The target was the YhcG N-terminal domain-containing protein.

Target sequence: MKSQNVQAAATATRLVGDIRTLIVEARAGLASTLNSALTTLYWSIGRRIHAEVLQGERAGYGEQIVATLARQLEADHGRGFGAKNLRHMLRFGEVFEVEEIVYALSRQLSWTHLRSLIYIDDPLKREFYLEMCRSESWSTRTLQGRLDSMLFERTALSRQPDALLATELATLRDQGVLSVV

Starting minibinder sequence: MTREERELDEAEAAHHAAMARNQEAMKRIERRGGPPTPEDRRELRRLVRRFLEAHERFMEASDRVEEAR

Co-folded model of the target and the binder:
Amino acid sequence: MKSQNVQAAATATRLVGDIRTLIVEARAGLASTLNSALTTLYWSIGRRIHAEVLQGERAGYGEQIVATLARQLEADHGRGFGAKNLRHMLRFGEVFEVEEIVYALSRQLSWTHLRSLIYIDDPLKREFYLEMCRSESWSTRTLQGRLDSMLFERTALSRQPDALLATELATLRDQGVLSVV
Amino acid sequence: MTREERELDEAEAAHHAAMARNQEAMKRIERRGGPPTPEDRRELRRLVRRFLEAHERFMEASDRVEEAR
């Protein structure tokens, strides 16, 4: 009785503490940036279009889907749902298959940054610029300038042979990428 | 620096500022505790609209720089 009452009170105190922690974490999630919500929406749309394109087997099907969606969405939801941006959403869904990675990127980078990065075909090159944008807080103009000057290629050549470059970038990614992976 | 590049820098700064204002409002509401008031909801809707406008302008300014290249 007396021992059970003390144990029950201790259990209730831990329970209240655990629930308060859950509430704080949920509120932080609700306070996530509008950029993250918008970027995640664009990703989800891209994934849905990508799934539809994969079920079609004719050339140009993806372009037809994008045009149809733009005609039906842009008038109601604005120029963000025009054909050009829908193509970017499709590419975004093709490049990133894991929602947790998308969320991590969206906390650090604008959609305008991401639009440039998703067209980099080499995954190591793309990860290099993603990490540099995040760690150095590059503007989109700085990002474009670094892409134009071939910073990745110059960094790779100045450091090590190709095999060692891949290892070095992987090491930097592991050290600097805790929020990406 | 071109006109398009200056406009891009301005649009990017405005977009970042709109994000910061939304974050500040959300944190202020959270610190007060309790549910958002009707005034909080009106403020948040206004800030969301301004963020979306800034987002679109930023995208379009980036497109114009790309097209000028």

Nothing was measured in an assay; all structures and effects on binding were model predictions.

## Variant 1: position 63

With glutamate in place of the binder's Asp63, predicted affinity was far lower than for the starting design. Asp63, on the second helix, had formed salt bridges with the target's Lys84 and Arg115, whereas the variant could not be placed reliably. Glutamate keeps the charge but is one carbon longer, so reach may have mattered.

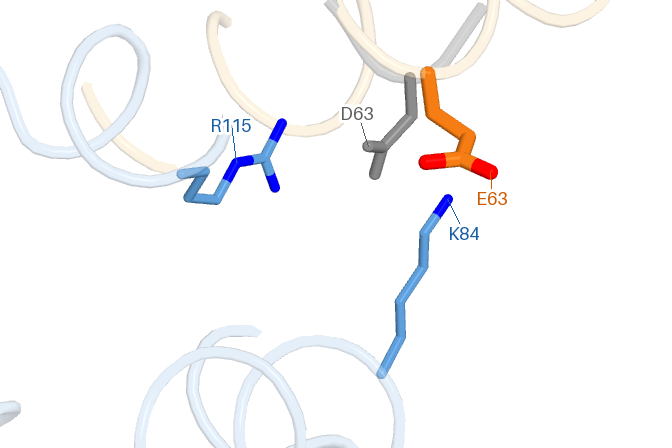
Glutamate (orange) in place of Asp63 (gray), laid onto the earlier pose, with target residues Lys84 and Arg115 (blue). These views use one predicted model apiece and draw its polar contacts as dashes; the text follows the consensus of the predictions, so the two can differ.

## Variant 2: position 63

Glycine in place of the binder's Asp63 underperformed the starting design by a wide margin in silico. Again no trustworthy complex emerged. Glycine has no side chain to pair with the target's Lys84 and Arg115, and it may also have loosened the helix.

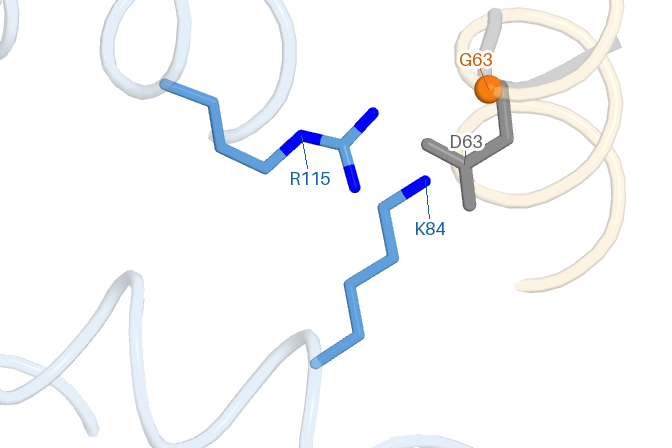
Glycine in place of Asp63, laid onto the earlier pose beside target Lys84 and Arg115.

## Variant 3: position 5

Glycine in place of Glu5, early in the binder's first helix, left predicted affinity about the same and was not kept. Glu5 had rested against the target's Arg141, which glycine only grazed. That contact apparently contributed little.

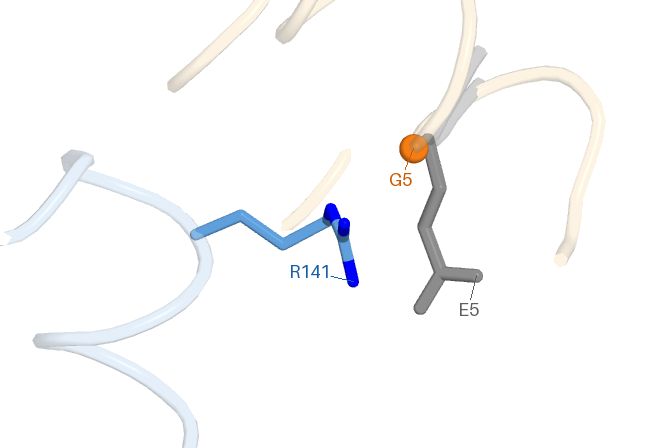
Glycine in place of Glu5, with target Arg141.

## Variant 4: positions 8 and 9

Tryptophan in place of both Leu8 and Asp9 in the binder made the modelled interaction much weaker. Leu8 had lain against the target's Arg141 while Asp9 paired with its charge, and the variant had no dependable placement. Added bulk or the missing negative charge could have been responsible, but the swaps were not separated.

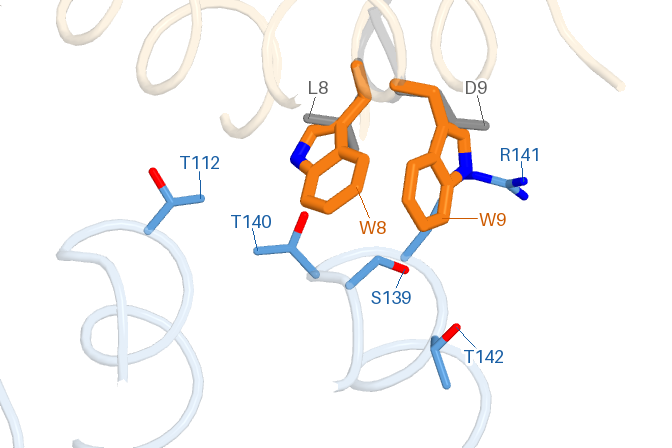
Tryptophans in place of Leu8 and Asp9, laid onto the earlier pose near target Ser139, Thr140 and Arg141.

## Variant 5: positions 59 and 69

A binder with histidine in place of both Met59 and Arg69 was far inferior by the score. Met59 had nestled against the target's Asn85, Trp111 and Arg115, hydrogen bonding to the last through its backbone. Arg69, at the binder's tail, had touched target Gln144 and formed a salt bridge with Asp148. The new complex was too uncertain to interpret, though histidine offers neither methionine's flexibility nor arginine's steady charge.

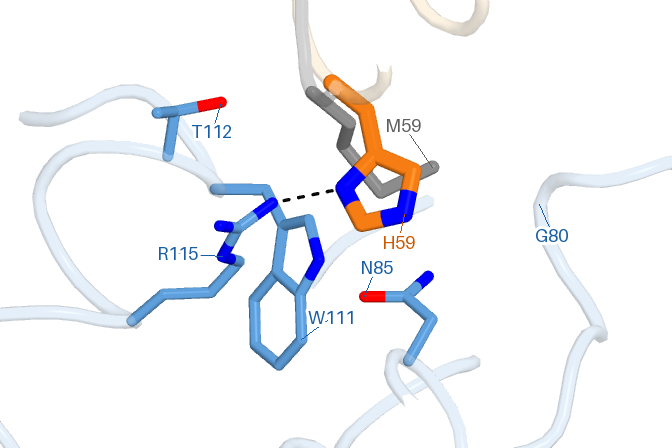
Histidine in place of Met59, with target Asn85, Trp111 and Arg115.

## Variant 6: positions 26 and 66

Arginine in place of Met26, together with glutamine in place of Glu66, gave a binder that outperformed the starting design in silico. It became the best design so far, and both swaps were carried forward.

Met26 had brushed the target's Leu30 and Ala31, while arginine found no lasting partner. Glu66 had lacked a stable contact, and glutamine just reached target Gln144. Elsewhere, binder Glu56 settled against target Arg79. These small changes did not clearly explain the gain, and neither swap could be credited alone.

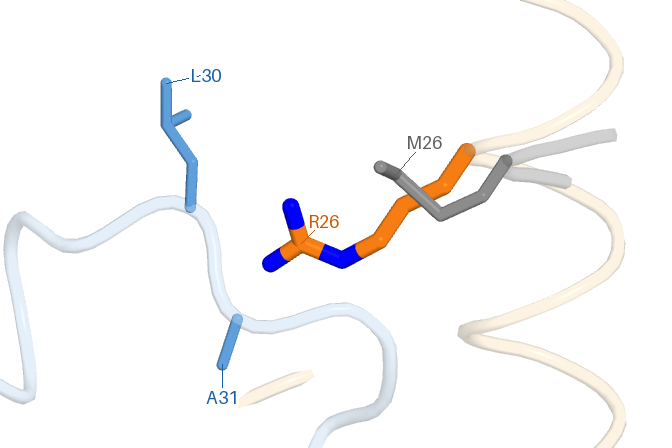
Arginine in place of Met26, with target Leu30 and Ala31.

## Variant 7: positions 5 and 9

With glutamine in place of Glu5 and glutamate in place of Asp9, the binder's predicted affinity was lower than that of the best design so far. Gln5 kept only a faint contact with the target's Arg141, although Glu9 preserved both the packing and the salt bridge there. Less negative charge near that arginine, or a longer and more mobile acid, may have caused the decline.

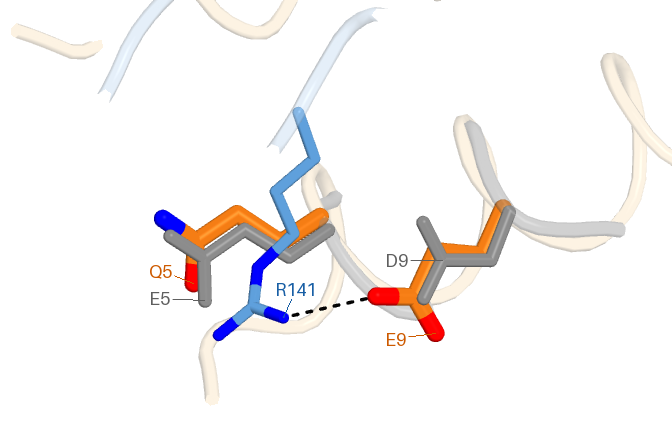
Glutamine in place of Glu5 and glutamate in place of Asp9, with target Arg141.

## Variant 8: position 58

Lysine in place of Phe58, on the binder's second helix, weakened the modelled interaction. The ring had covered the target's Thr112 and Thr140. Lysine still touched Thr112 and hydrogen bonded to it and to target Ser110, but neither lysine nor binder Glu12 now packed against Thr140. The new polar bonds apparently did not repay the lost packing.

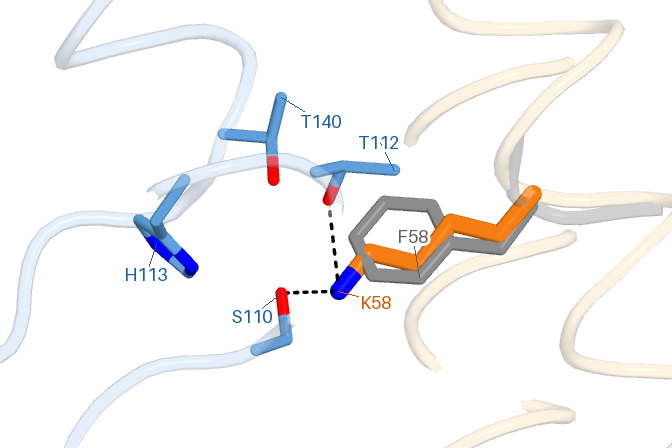
Lysine in place of Phe58, with target Ser110, Thr112 and Thr140.

## Variant 9: positions 9 and 52

The binder with tyrosine in place of Asp9 and phenylalanine in place of Leu52 was far inferior by the score. Phe52 sat more fully against the target's Leu38 than leucine had. However, Tyr9 lost the salt bridge to target Arg141 without finding another partner, and binder Glu56 stopped packing against target Arg79. The missing charge pair was a plausible cause, though it was not isolated.

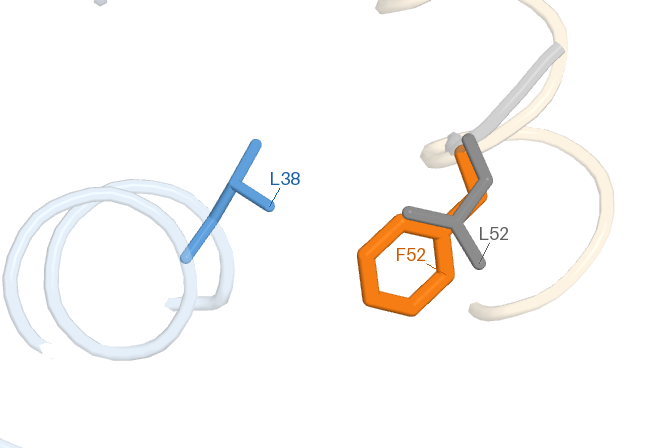
Phenylalanine in place of Leu52, with target Leu38.

## Variant 10: positions 12 and 26

Glutamine in place of Glu12, with methionine back in place of Arg26, lowered the binder's predicted affinity sharply. Glu12 had lain against the target's Ser139 and Thr140, hydrogen bonding to the latter's backbone and side chain, while Arg26 had held no steady contact. The variant could not be positioned with confidence. Because the starting design had accommodated Met26, suspicion fell on the loss of a charged hydrogen bond acceptor at position 12, without proof.

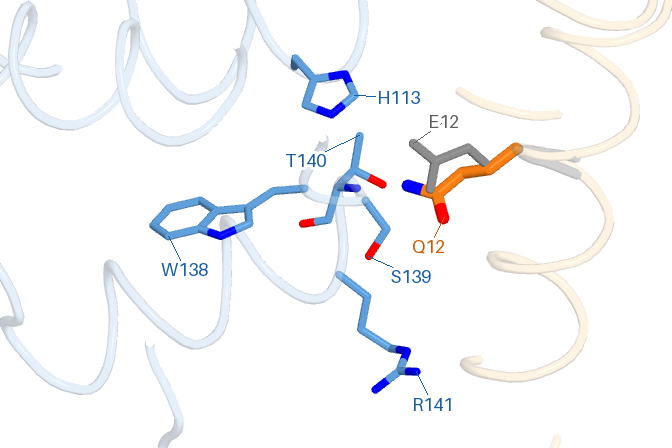
Glutamine in place of Glu12, laid onto the earlier pose near target Ser139 and Thr140.

## Variant 11: position 51

Methionine in place of the binder's Phe51 underperformed heavily in silico. Phenylalanine had spanned Leu34 and Leu38, a turn apart on a target helix, but methionine reached only Leu34. Binder Leu52 took up contact with Leu38, while binder Glu56 lost its packing and salt bridge with target Arg79. A broad, rigid ring seemed to suit this hydrophobic patch better than a flexible chain.

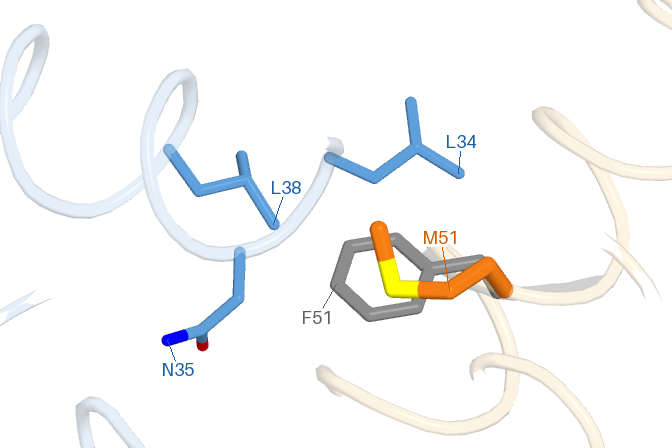
Methionine in place of Phe51, with target Leu34, Asn35 and Leu38.

## Variant 12: positions 1 and 15

With glutamine in place of the binder's Met1 and serine in place of its His15, the modelled interaction got weaker. Position 1 skimmed the target's Arg141 both before and after, and serine lost histidine's faint contacts with target Asn35 and Ser110. Such marginal contacts did not account for the result.

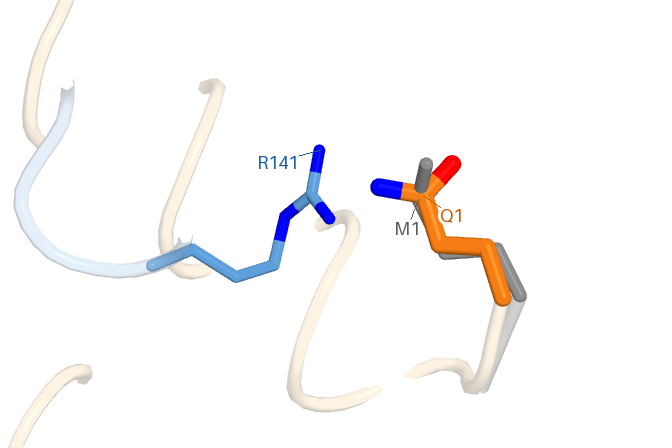
Glutamine in place of Met1, with target Arg141.

## Variant 13: position 63

Tyrosine in place of the binder's Asp63 was far inferior by the score. It lay against the target's Lys84, His88 and Arg115 and hydrogen bonded to His88, while binder Ser62 gained a hydrogen bond to Arg115. Yet the aspartate's salt bridges were gone, as were binder Met59's backbone bond to Arg115 and binder Glu56's hold on target Arg79. Taken with the glutamate and glycine results, this suggested that the site needed both a negative charge and a short side chain.

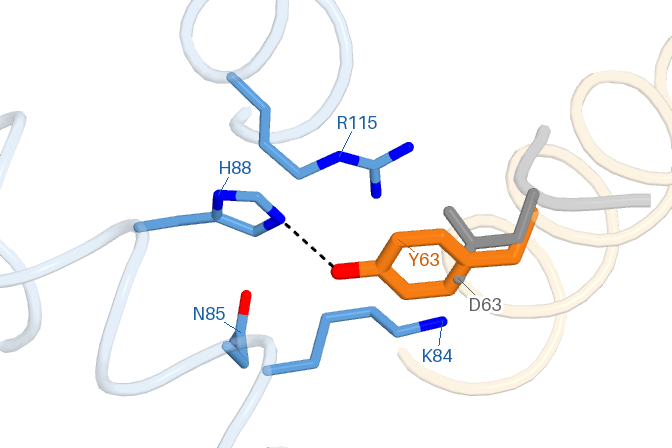
Tyrosine in place of Asp63, with target Lys84, His88 and Arg115.

## Variant 14: positions 15 and 56

Serine in place of His15 and tyrosine in place of Glu56 left the binder's predicted affinity essentially unchanged, and neither swap was kept. Ser15 again made no lasting contact. Tyr56 gave up the salt bridge to the target's Arg79 but hydrogen bonded to its backbone and rested against it and neighbouring Gly80. Binder Glu53 took over the salt bridge, which may have cushioned the change.

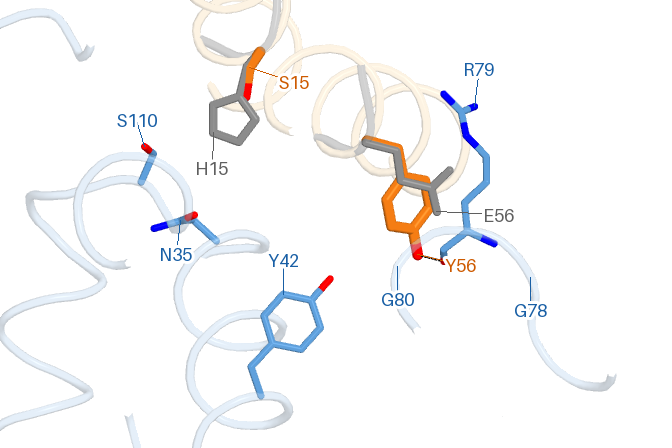
Serine in place of His15 and tyrosine in place of Glu56, with target Asn35, Arg79, Gly80 and Ser110.

## Variant 15: positions 51 and 56

A binder carrying isoleucine in place of Phe51 and serine in place of Glu56 greatly underperformed in silico. No reliable arrangement of the complex was found. The swaps removed both the ring that had covered target Leu34 and Leu38 and the acid that had paired with target Arg79. This fitted a preference for phenylalanine at position 51, although either swap could have contributed.

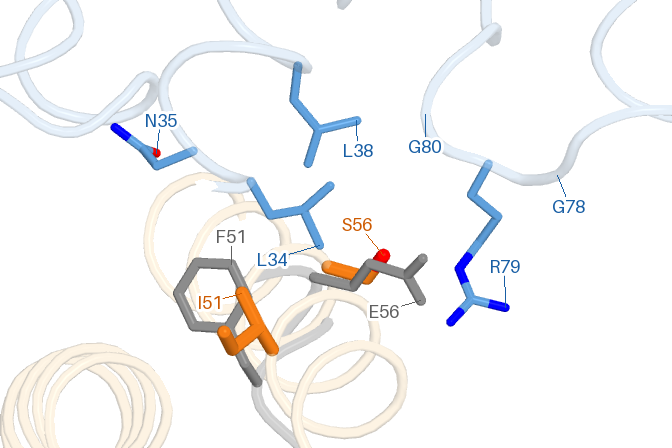
Isoleucine in place of Phe51 and serine in place of Glu56, with target Leu34, Leu38 and Arg79.

## Variant 16: position 19

With aspartate in place of Met19, on the binder's first helix, predicted affinity was higher than for the best design so far, and the swap was kept. Methionine had simply leaned on the target's Asn35. Aspartate retained that contact and added hydrogen bonds to the backbone of target Leu34 and Asn35. These residues begin a helix, where exposed amide groups can welcome a carboxylate, so aspartate probably acted as a cap. Binder His15 and Phe51 also gained packing against Asn35, and binder Met1 against target Arg141.

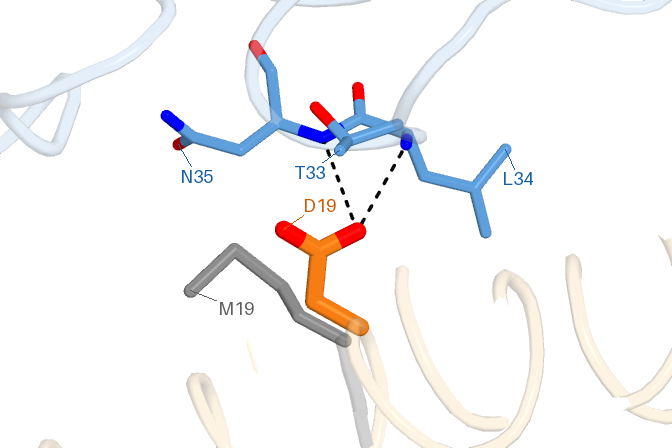
Aspartate in place of Met19, with target Thr33, Leu34 and Asn35.

## What the predictions favor

Variant 16 was the best overall and far superior to the start by the score. It carried aspartate in place of Met19, arginine in place of Met26 and glutamine in place of Glu66.

Final sequence: MTREERELDEAEAAHHAADARNQEARKRIERRGGPPTPEDRRELRRLVRRFLEAHERFMEASDRVQEAR

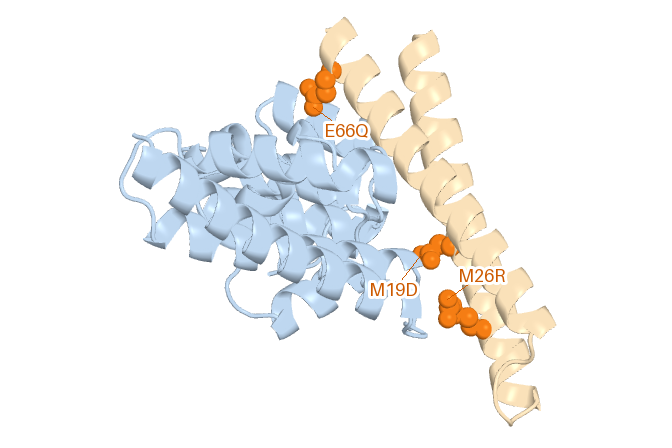
The final complex, with the target pale blue, the binder pale orange and the side chains that differ from the start as orange spheres.

The final interface was predicted with confidence. In it, binder Arg26 rested against target Leu30 and binder Gln66 hydrogen bonded to target Gln144, although their separate contributions remained unknown.

The predictions favor a binder that pairs short acids with aromatic packing. Single swaps give the clearest support to aspartate at position 63 for the target's Lys84 and Arg115, and aspartate at 19 for the backbone of its Leu34 and Asn35. They likewise support phenylalanine at 51 over target Leu34 and Leu38, and phenylalanine at 58 over target Thr112 and Thr140.

Paired swaps point less firmly to an acid at 9 for target Arg141, glutamate at 12 for target Thr140, methionine at 59 against target Trp111, and arginine at 69 for target Asp148. Binder His55 hydrogen bonded to target Tyr42 but was never varied. Position 5 tolerated glycine, and position 56 tolerated tyrosine alongside serine at 15.

The predictions argue against lengthening or neutralizing the binder's Asp63 and against trading its interface phenylalanines for flexible chains, even when the replacement makes new hydrogen bonds.